The target was the PRC barrel domain of ribosome maturation factor RimM from Bacillus cytotoxicus.

Target sequence: EGEYYYHEVIGCKVVTENGEELGTITEILSPGANDVWVIKRPKGQDLLIPYIDDIVLQVNVEQKQVTIHVMEGL

Starting antibody Fv, numbered sequentially along each chain: VH: QVQLVQSGAEVKKPGASVKVSCKAFGYTFTNYVIHWVRQAPGQGLEWVGWIVPIVGVTRYAQKFQGRVTMTRDTSISTAYMELSRLRSDDTAVYYCARSSLYNPNELDSWGQGTMVTVSS VL: DIQMTQSPSSVSASVGDRVTIACQASQYIDKNLNWYQQRPGKAPQLLIYKADSLQSGVPSRFSGSGSGTDFTLTINSLQPEDFATYYCQQYNVYPTTFGGGTKLEIK

In silico complex, binder last:
Amino acid sequence: EGEYYYHEVIGCKVVTENGEELGTITEILSPGANDVWVIKRPKGQDLLIPYIDDIVLQVNVEQKQVTIHVMEGL
Amino acid sequence: QVQLVQSGAEVKKPGASVKVSCKAFGYTFTNYVIHWVRQAPGQGLEWVGWIVPIVGVTRYAQKFQGRVTMTRDTSISTAYMELSRLRSDDTAVYYCARSSLYNPNELDSWGQGTMVTVSS
Amino acid sequence: DIQMTQSPSSVSASVGDRVTIACQASQYIDKNLNWYQQRPGKAPQLLIYKADSLQSGVPSRFSGSGSGTDFTLTINSLQPEDFATYYCQQYNVYPTTFGGGTKLEIK
Repeated sequence: EGEYYYHEVIGCKVVTENGEELGTITEILSPGANDVWVIKRPKGQDLLIPYIDDIVLQVNVEQKQVTIHVMEGL
Repeated sequence: QVQLVQSGAEVKKPGASVKVSCKAFGYTFTNYVIHWVRQAPGQGLEWVGWIVPIVGVTRYAQKFQGRVTMTRDTSISTAYMELSRLRSDDTAVYYCARSSLYNPNELDSWGQGTMVTVSS
Repeated sequence: DIQMTQSPSSVSASVGDRVTIACQASQYIDKNLNWYQQRPGKAPQLLIYKADSLQSGVPSRFSGSGSGTDFTLTINSLQPEDFATYYCQQYNVYPTTFGGGTKLEIK
């Protein structure tokens, strides 16, 4: 399934497809159907990651790691 | 050319609601965040909140929690802000502004603003 | 909430002058600060992000500096079009908050 409990996702390290570390998931904003995962970076502002298949490529709860696709942002 | 076009000025009585629209042009609406920021006459800027249009998730400043609702219609690339139980101190220009998901507080394109006047 | 204090509230200067505008955060915000310019009757425009990075299309006479709690915006060789109000914005914690603004008047 694609469903995960809160504690399985909070604290996961977020990496890009190329292995670049972006930060750690610290907050989940969830109105019901789809989430936004808030990523705390060591420096800079928090990232917003919509939890959808086009962006979140892999969630490894055992390794506490999430792999994302970096979308076109200009 | 990136452009955000807002609905026209509104005059409301205390206790009413207002809904302001913000239509996006020149970019993929669902790849960005839409913020709402207001400016009372002669005053500075105040952040109201944001919406992530691809999923409809919002975050509001605590001051507005319970009175503001932000929505969107992705089929027409339009974001909305509704503010209820209006008071005279809600009189302000309301701006929508865009940011990326990865730099979500860098407001790089702004609408022209919508004046909302609340008077008895 | 983090309060952002700008000083001065207004400044008058001549074309060609160097102007420095200050912004102070009520607590540590690292470099999580932007600067905006708002010309009369217009929406704000992003000038500087991450305290010292120049937004695309902004003239090189604008620069930003600072970290922690104390930040400055500097305009070298002031031009007539720089008549505007300038706002800082912190984004270290939500809600993101703005300074009260500095109105720059050209003599």

All structures and changes in binding described here are computational predictions rather than experimental observations.

## Design 1: heavy L101W + light Y91R

Heavy L101W + light Y91R was predicted to be neutral relative to the starting antibody, which remained the parent. In CDR-H3, the tryptophan kept the backbone hydrogen bond to target L48 and the packing against P50, but traded side-chain contact with L48 for target I55 and M71. In CDR-L3, arginine lay against target Q45, as tyrosine had.

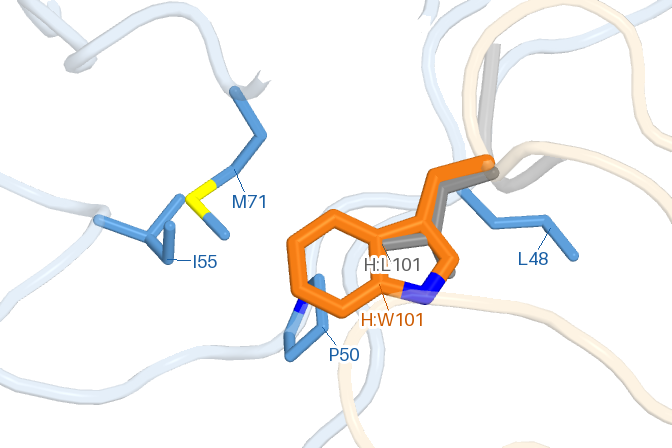
Heavy L101W, with the old side chain in gray, the new one in orange and target L48, P50, I55 and M71 in blue. Only one of the repeated predictions is pictured each time, with dashes for its possible hydrogen bonds; the text follows the consensus of the predictions, so the two can differ.

## Design 2: heavy N103E

Heavy N103E performed about as well as the parent in silico. The CDR-H3 asparagine had only grazed target R41 and Q45, whereas glutamate formed a salt bridge with the former and a hydrogen bond with the latter. The cost of desolvating the carboxylate may have offset these gains.

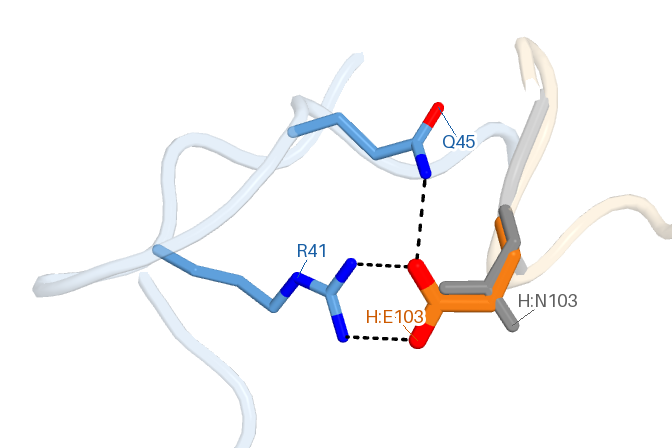
Heavy N103E with target R41 and Q45.

## Design 3: heavy Y102F + N105G

Heavy Y102F + N105G outperformed the parent in silico and replaced it. Phenylalanine gave up the tyrosine's hydrogen bonds to the backbone of target H69 and M71 and its contact with V70. It still touched target L47 and I49 and added L22, I68 and L74, a hydrophobic group that plausibly suited a ring without a hydroxyl. Glycine lost the side-chain hydrogen bond to target Q45 but kept the backbone one. Nearby, heavy L101 gained a backbone bond to target G73. Neither mutation was tested alone.

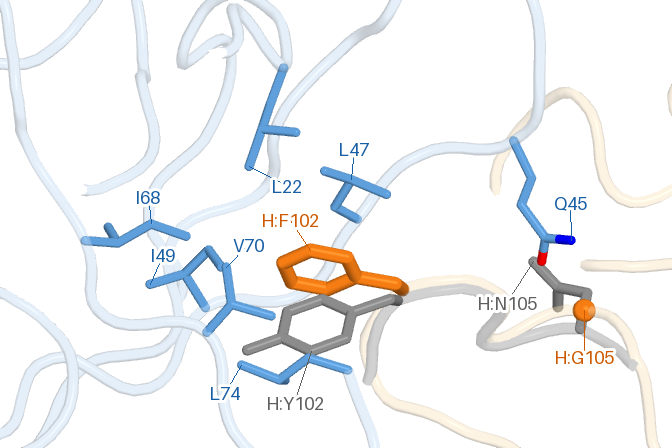
Heavy Y102F + N105G with target L22, Q45, L47, I49, I68, V70 and L74.

## Design 4: heavy W50L

By the score, heavy W50L was inferior to the new parent. The CDR-H2 tryptophan had spanned target L29 and L48, while leucine scarcely reached L48, suggesting that this nonpolar patch needed a broad side chain. Hydrogen bonds from heavy T28 and N31 to target E72 also disappeared.

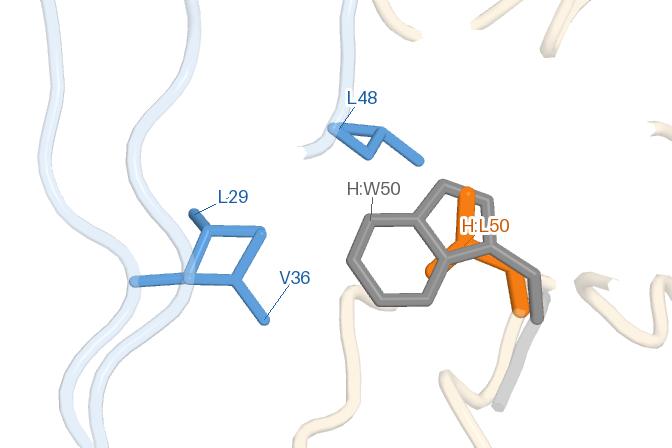
Heavy W50L with target L29, V36 and L48.

## Design 5: heavy V55S + light N92R

Heavy V55S + light N92R was predicted to be strongly deleterious. In CDR-H2, serine stayed against target N34 but lost the valine's backbone hydrogen bond to it and the nonpolar contact with target P50. Light residue 92 remained peripheral, brushing target K40 and, as arginine, G44 too. The contacts pointed to the serine as the likelier cause, although it was not isolated.

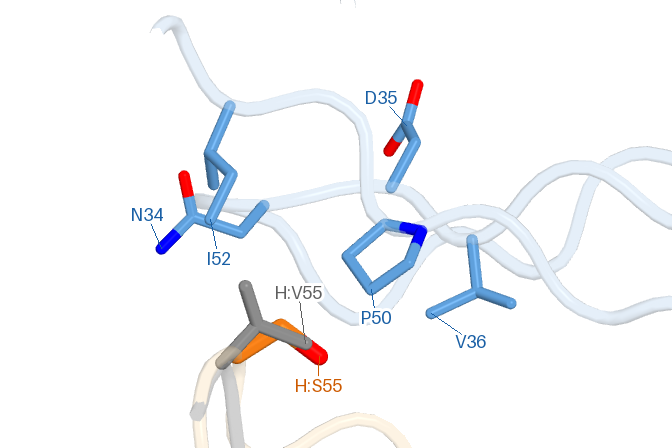
Heavy V55S with target N34, D35, V36, P50 and I52.

## Design 6: heavy L101G + N103D

Heavy L101G + N103D underperformed the parent by a wide margin in silico. Heavy L101 had paired with the backbone of target L48 and G73 and rested against L48, P50 and L74, while heavy N103 had hydrogen-bonded to target Q45. The variant could not be placed reliably, so its contacts were unknown. Glycine may have removed packing and loosened the loop.

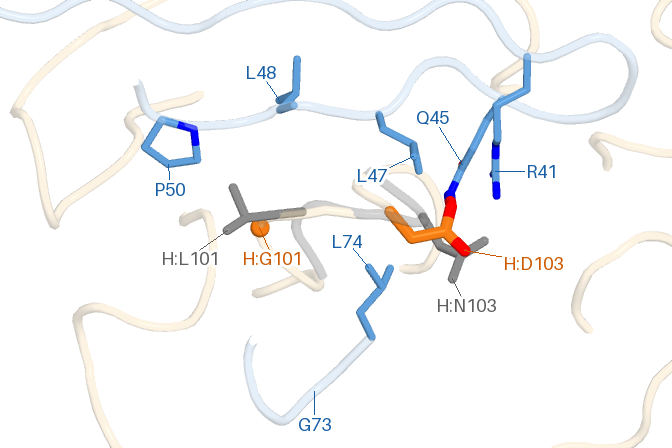
The sites of heavy L101G + N103D with target R41, Q45, L48, P50, G73 and L74.

## Design 7: heavy N31S

The predicted effect of heavy N31S was neutral, and the parent was retained. Serine in CDR-H1 still touched target E72 but lacked the asparagine's hydrogen bond to its backbone, which therefore appeared dispensable.

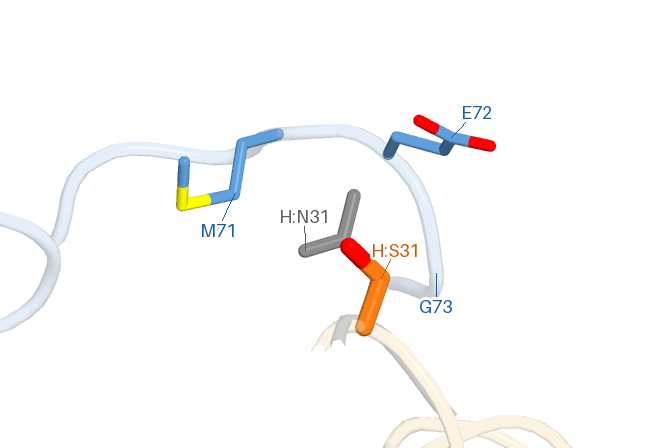
Heavy N31S with target M71, E72 and G73.

## Design 8: heavy V33F + F102V

Heavy V33F + F102V was far inferior to the parent by the score, and its binding mode was uncertain. Heavy V33, in CDR-H1, had made only marginal contact with target L48, whereas heavy F102 had sat among target L22, L47, I49, I68 and L74. Valine may have been too short for that site, or the new ring at heavy 33 may have crowded its neighbors.

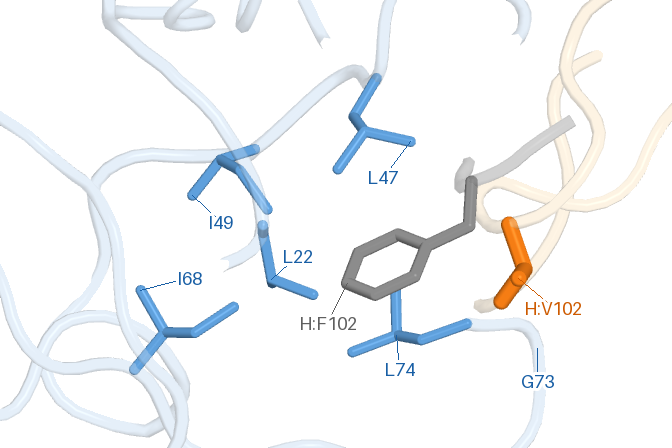
Heavy F102V laid onto the parent's pose, with target L22, L47, I49, I68, G73 and L74.

## Design 9: heavy T28Y + F102I

In silico, heavy T28Y + F102I underperformed the parent. The CDR-H1 tyrosine replaced a hydrogen bond to target E72 with packing, although heavy Y32 gained a bond to that glutamate. Isoleucine kept the backbone bond to target R41 and contact with L47 and L74, but lost L22, I49 and I68. Insufficient reach at heavy 102 was again a possible explanation.

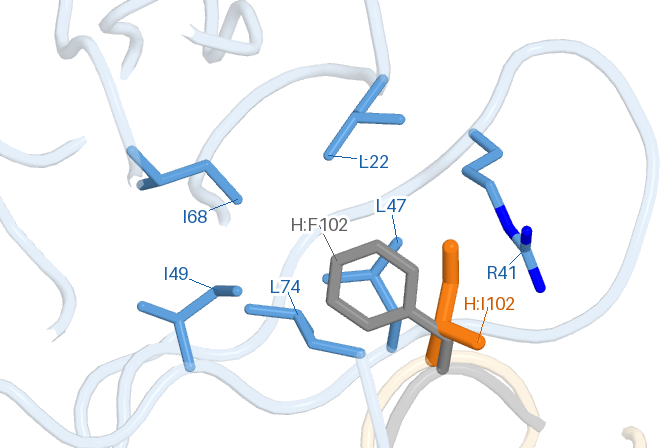
Heavy F102I with target L22, R41, L47, I49, I68 and L74.

## Design 10: heavy F102R

Heavy F102R was predicted to be beneficial and was carried forward. Arginine gave up most of the ring's hydrophobic contacts, but stayed against target L74, hydrogen-bonded to its backbone and formed a salt bridge with target E20. The backbone bond to target R41 persisted, and heavy N103 switched its hydrogen bond from target Q45 to R41. Reaching the acidic residue with a long, cationic side chain apparently outweighed the lost packing.

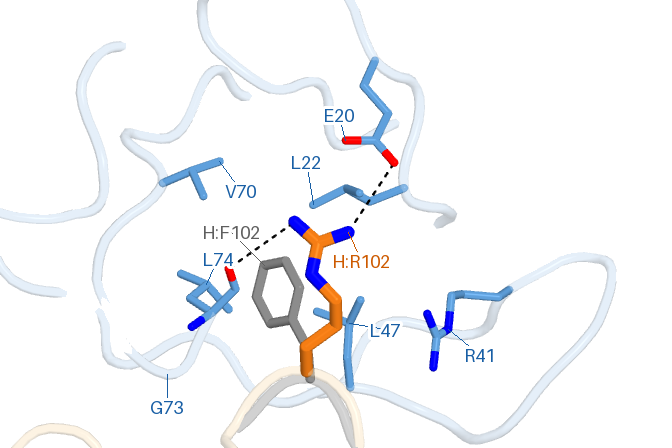
Heavy F102R with target E20, L22, R41, L47 and L74.

## Design 11: heavy V52I + L101I

Heavy V52I + L101I greatly underperformed the new parent in silico. Both positions kept their contacts, with heavy I52 in CDR-H2 adding target L48 and heavy I101 adding target I49. Elsewhere, heavy R102 lost its hydrogen bond to target L74, and heavy R59 and P104 lost contact with target L29 and L47, respectively. Altered side-chain shape may have strained the fit, but the contacts did not fully explain so large a decline.

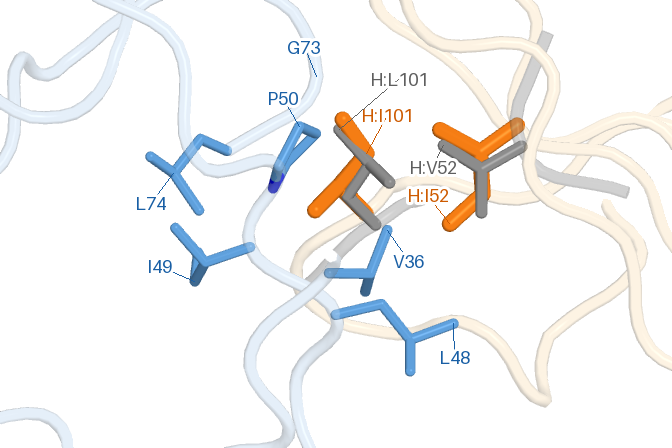
Heavy V52I + L101I with target V36, L48, I49, P50, G73 and L74.

## Design 12: heavy N103Q + E106D

Heavy N103Q + E106D was comparable to the parent by the score and was not kept. Glutamine hydrogen-bonded to target Q45 instead of R41, and the shorter aspartate, also in CDR-H3, preserved the glutamate's bond to Q45. As in design 2, a change of polar partners at heavy 103 brought no evident advantage.

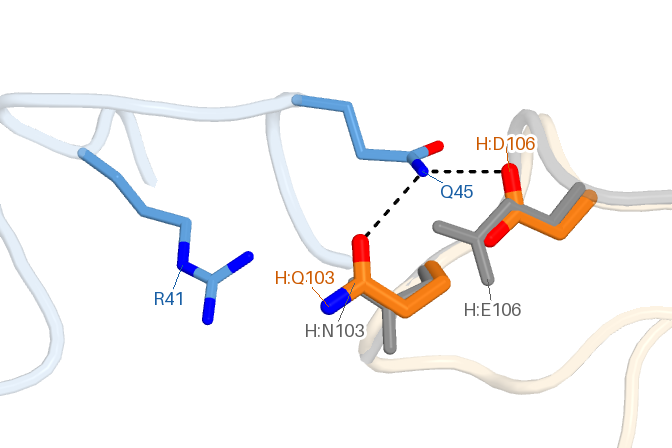
Heavy N103Q + E106D with target R41 and Q45.

## Design 13: heavy S100T + E106D

Heavy S100T + E106D was superior by the score and became the parent. Threonine lay against target G73, as serine had, and aspartate again bonded to target Q45, so the contacts left the gain unexplained. Because heavy E106D had also appeared in a neutral design, the threonine may have helped, perhaps by stiffening CDR-H3, but no variant isolated it.

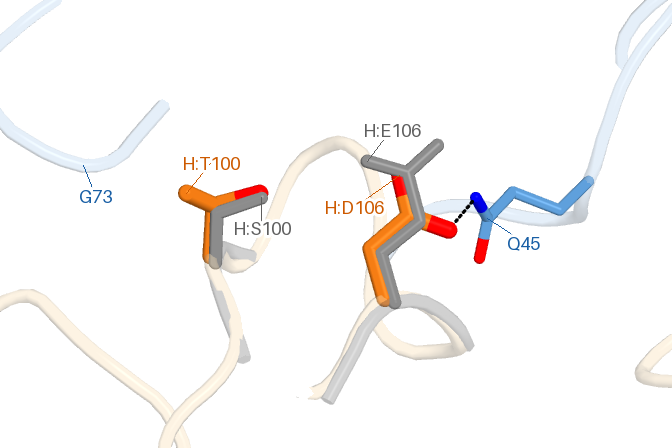
Heavy S100T + E106D with target Q45 and G73.

## Design 14: heavy G105L

Heavy G105L outperformed the parent in silico and was retained. Leucine made the same backbone hydrogen bond to target Q45 as glycine and added no contact with the target. Any benefit was presumably indirect, for example through reduced flexibility of CDR-H3.

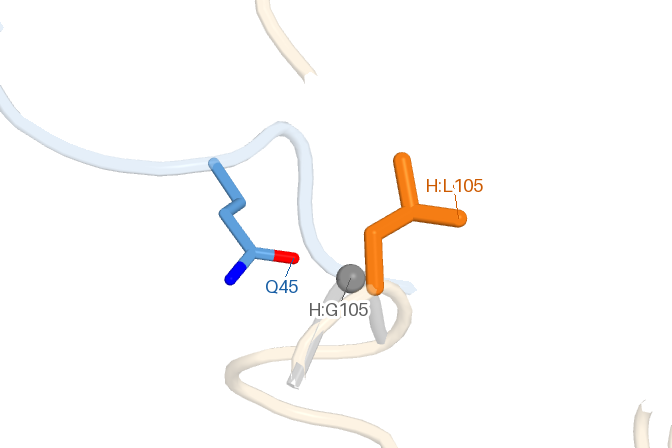
Heavy G105L with target Q45.

## Design 15: heavy L101I + D106L

The prediction for heavy L101I + D106L was strongly deleterious. Isoleucine kept the backbone pairing, but its side chain moved from target L48 and P50 to M71 and L74. Leucine at heavy 106 could not reproduce the aspartate's hydrogen bond to target Q45. Either change could have been responsible, although both designs containing heavy L101I fared poorly.

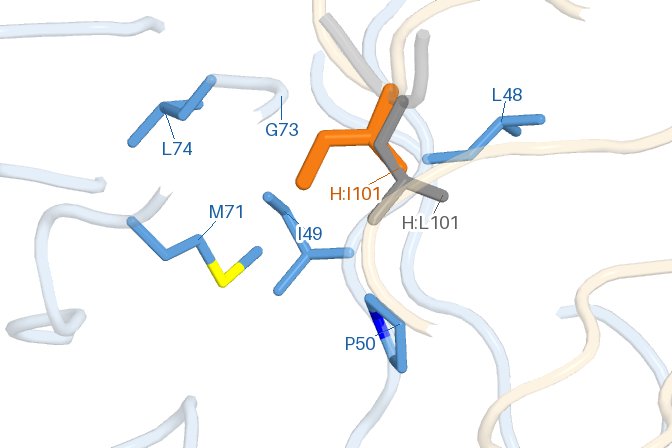
Heavy L101I with target L48, I49, P50, M71, G73 and L74.

## Final design and target preferences

Design 14 was the best overall and was far superior to the starting antibody by the score. It carried heavy S100T + Y102R + N105L + E106D, all in CDR-H3, with the light chain unchanged.

Final sequence: VH: QVQLVQSGAEVKKPGASVKVSCKAFGYTFTNYVIHWVRQAPGQGLEWVGWIVPIVGVTRYAQKFQGRVTMTRDTSISTAYMELSRLRSDDTAVYYCARSTLRNPLDLDSWGQGTMVTVSS VL: DIQMTQSPSSVSASVGDRVTIACQASQYIDKNLNWYQQRPGKAPQLLIYKADSLQSGVPSRFSGSGSGTDFTLTINSLQPEDFATYYCQQYNVYPTTFGGGTKLEIK

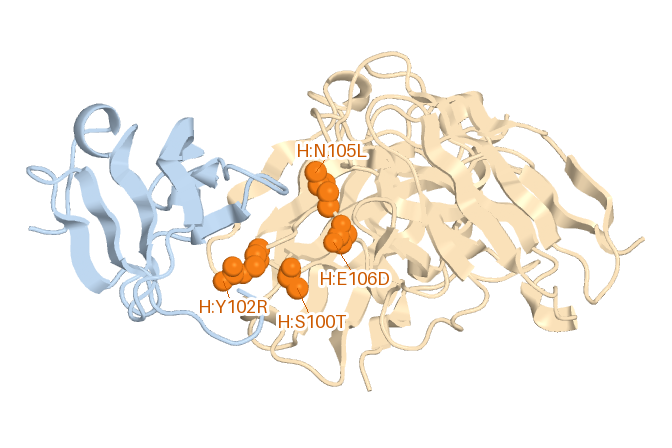
The final complex, with the target in pale blue, the antibody in pale orange and side chains that differ from the start as orange spheres.

The final interface was modelled with confidence and was dominated by the heavy chain. The predictions favored a CDR-H3 whose backbone bonded to target L48 and G73 at heavy 101, to target R41 at heavy 102 and to target Q45 at heavy 105. Leucine suited heavy 101, where tryptophan also appeared tolerated. Heavy 102 seemed to need reach: phenylalanine engaged a hydrophobic cluster, and arginine, pairing with target E20, did better still. Leucine was preferred over glycine at heavy 105, and threonine at heavy 100 was favored together with aspartate at heavy 106, which maintained a hydrogen bond to target Q45. Heavy 31 and 103 accepted some polar replacements without gain.

In CDR-H2, the predictions favored keeping heavy W50, V52 and V55 against the nonpolar surface formed by target L29, V36, L48 and P50. They disfavored shrinking heavy W50 to leucine. Less certainly, since these were tested only in pairs, they argued against glycine or isoleucine at heavy 101, short branched residues at heavy 102, serine at heavy 55, added bulk at heavy 33 or 52, and leucine at heavy 106.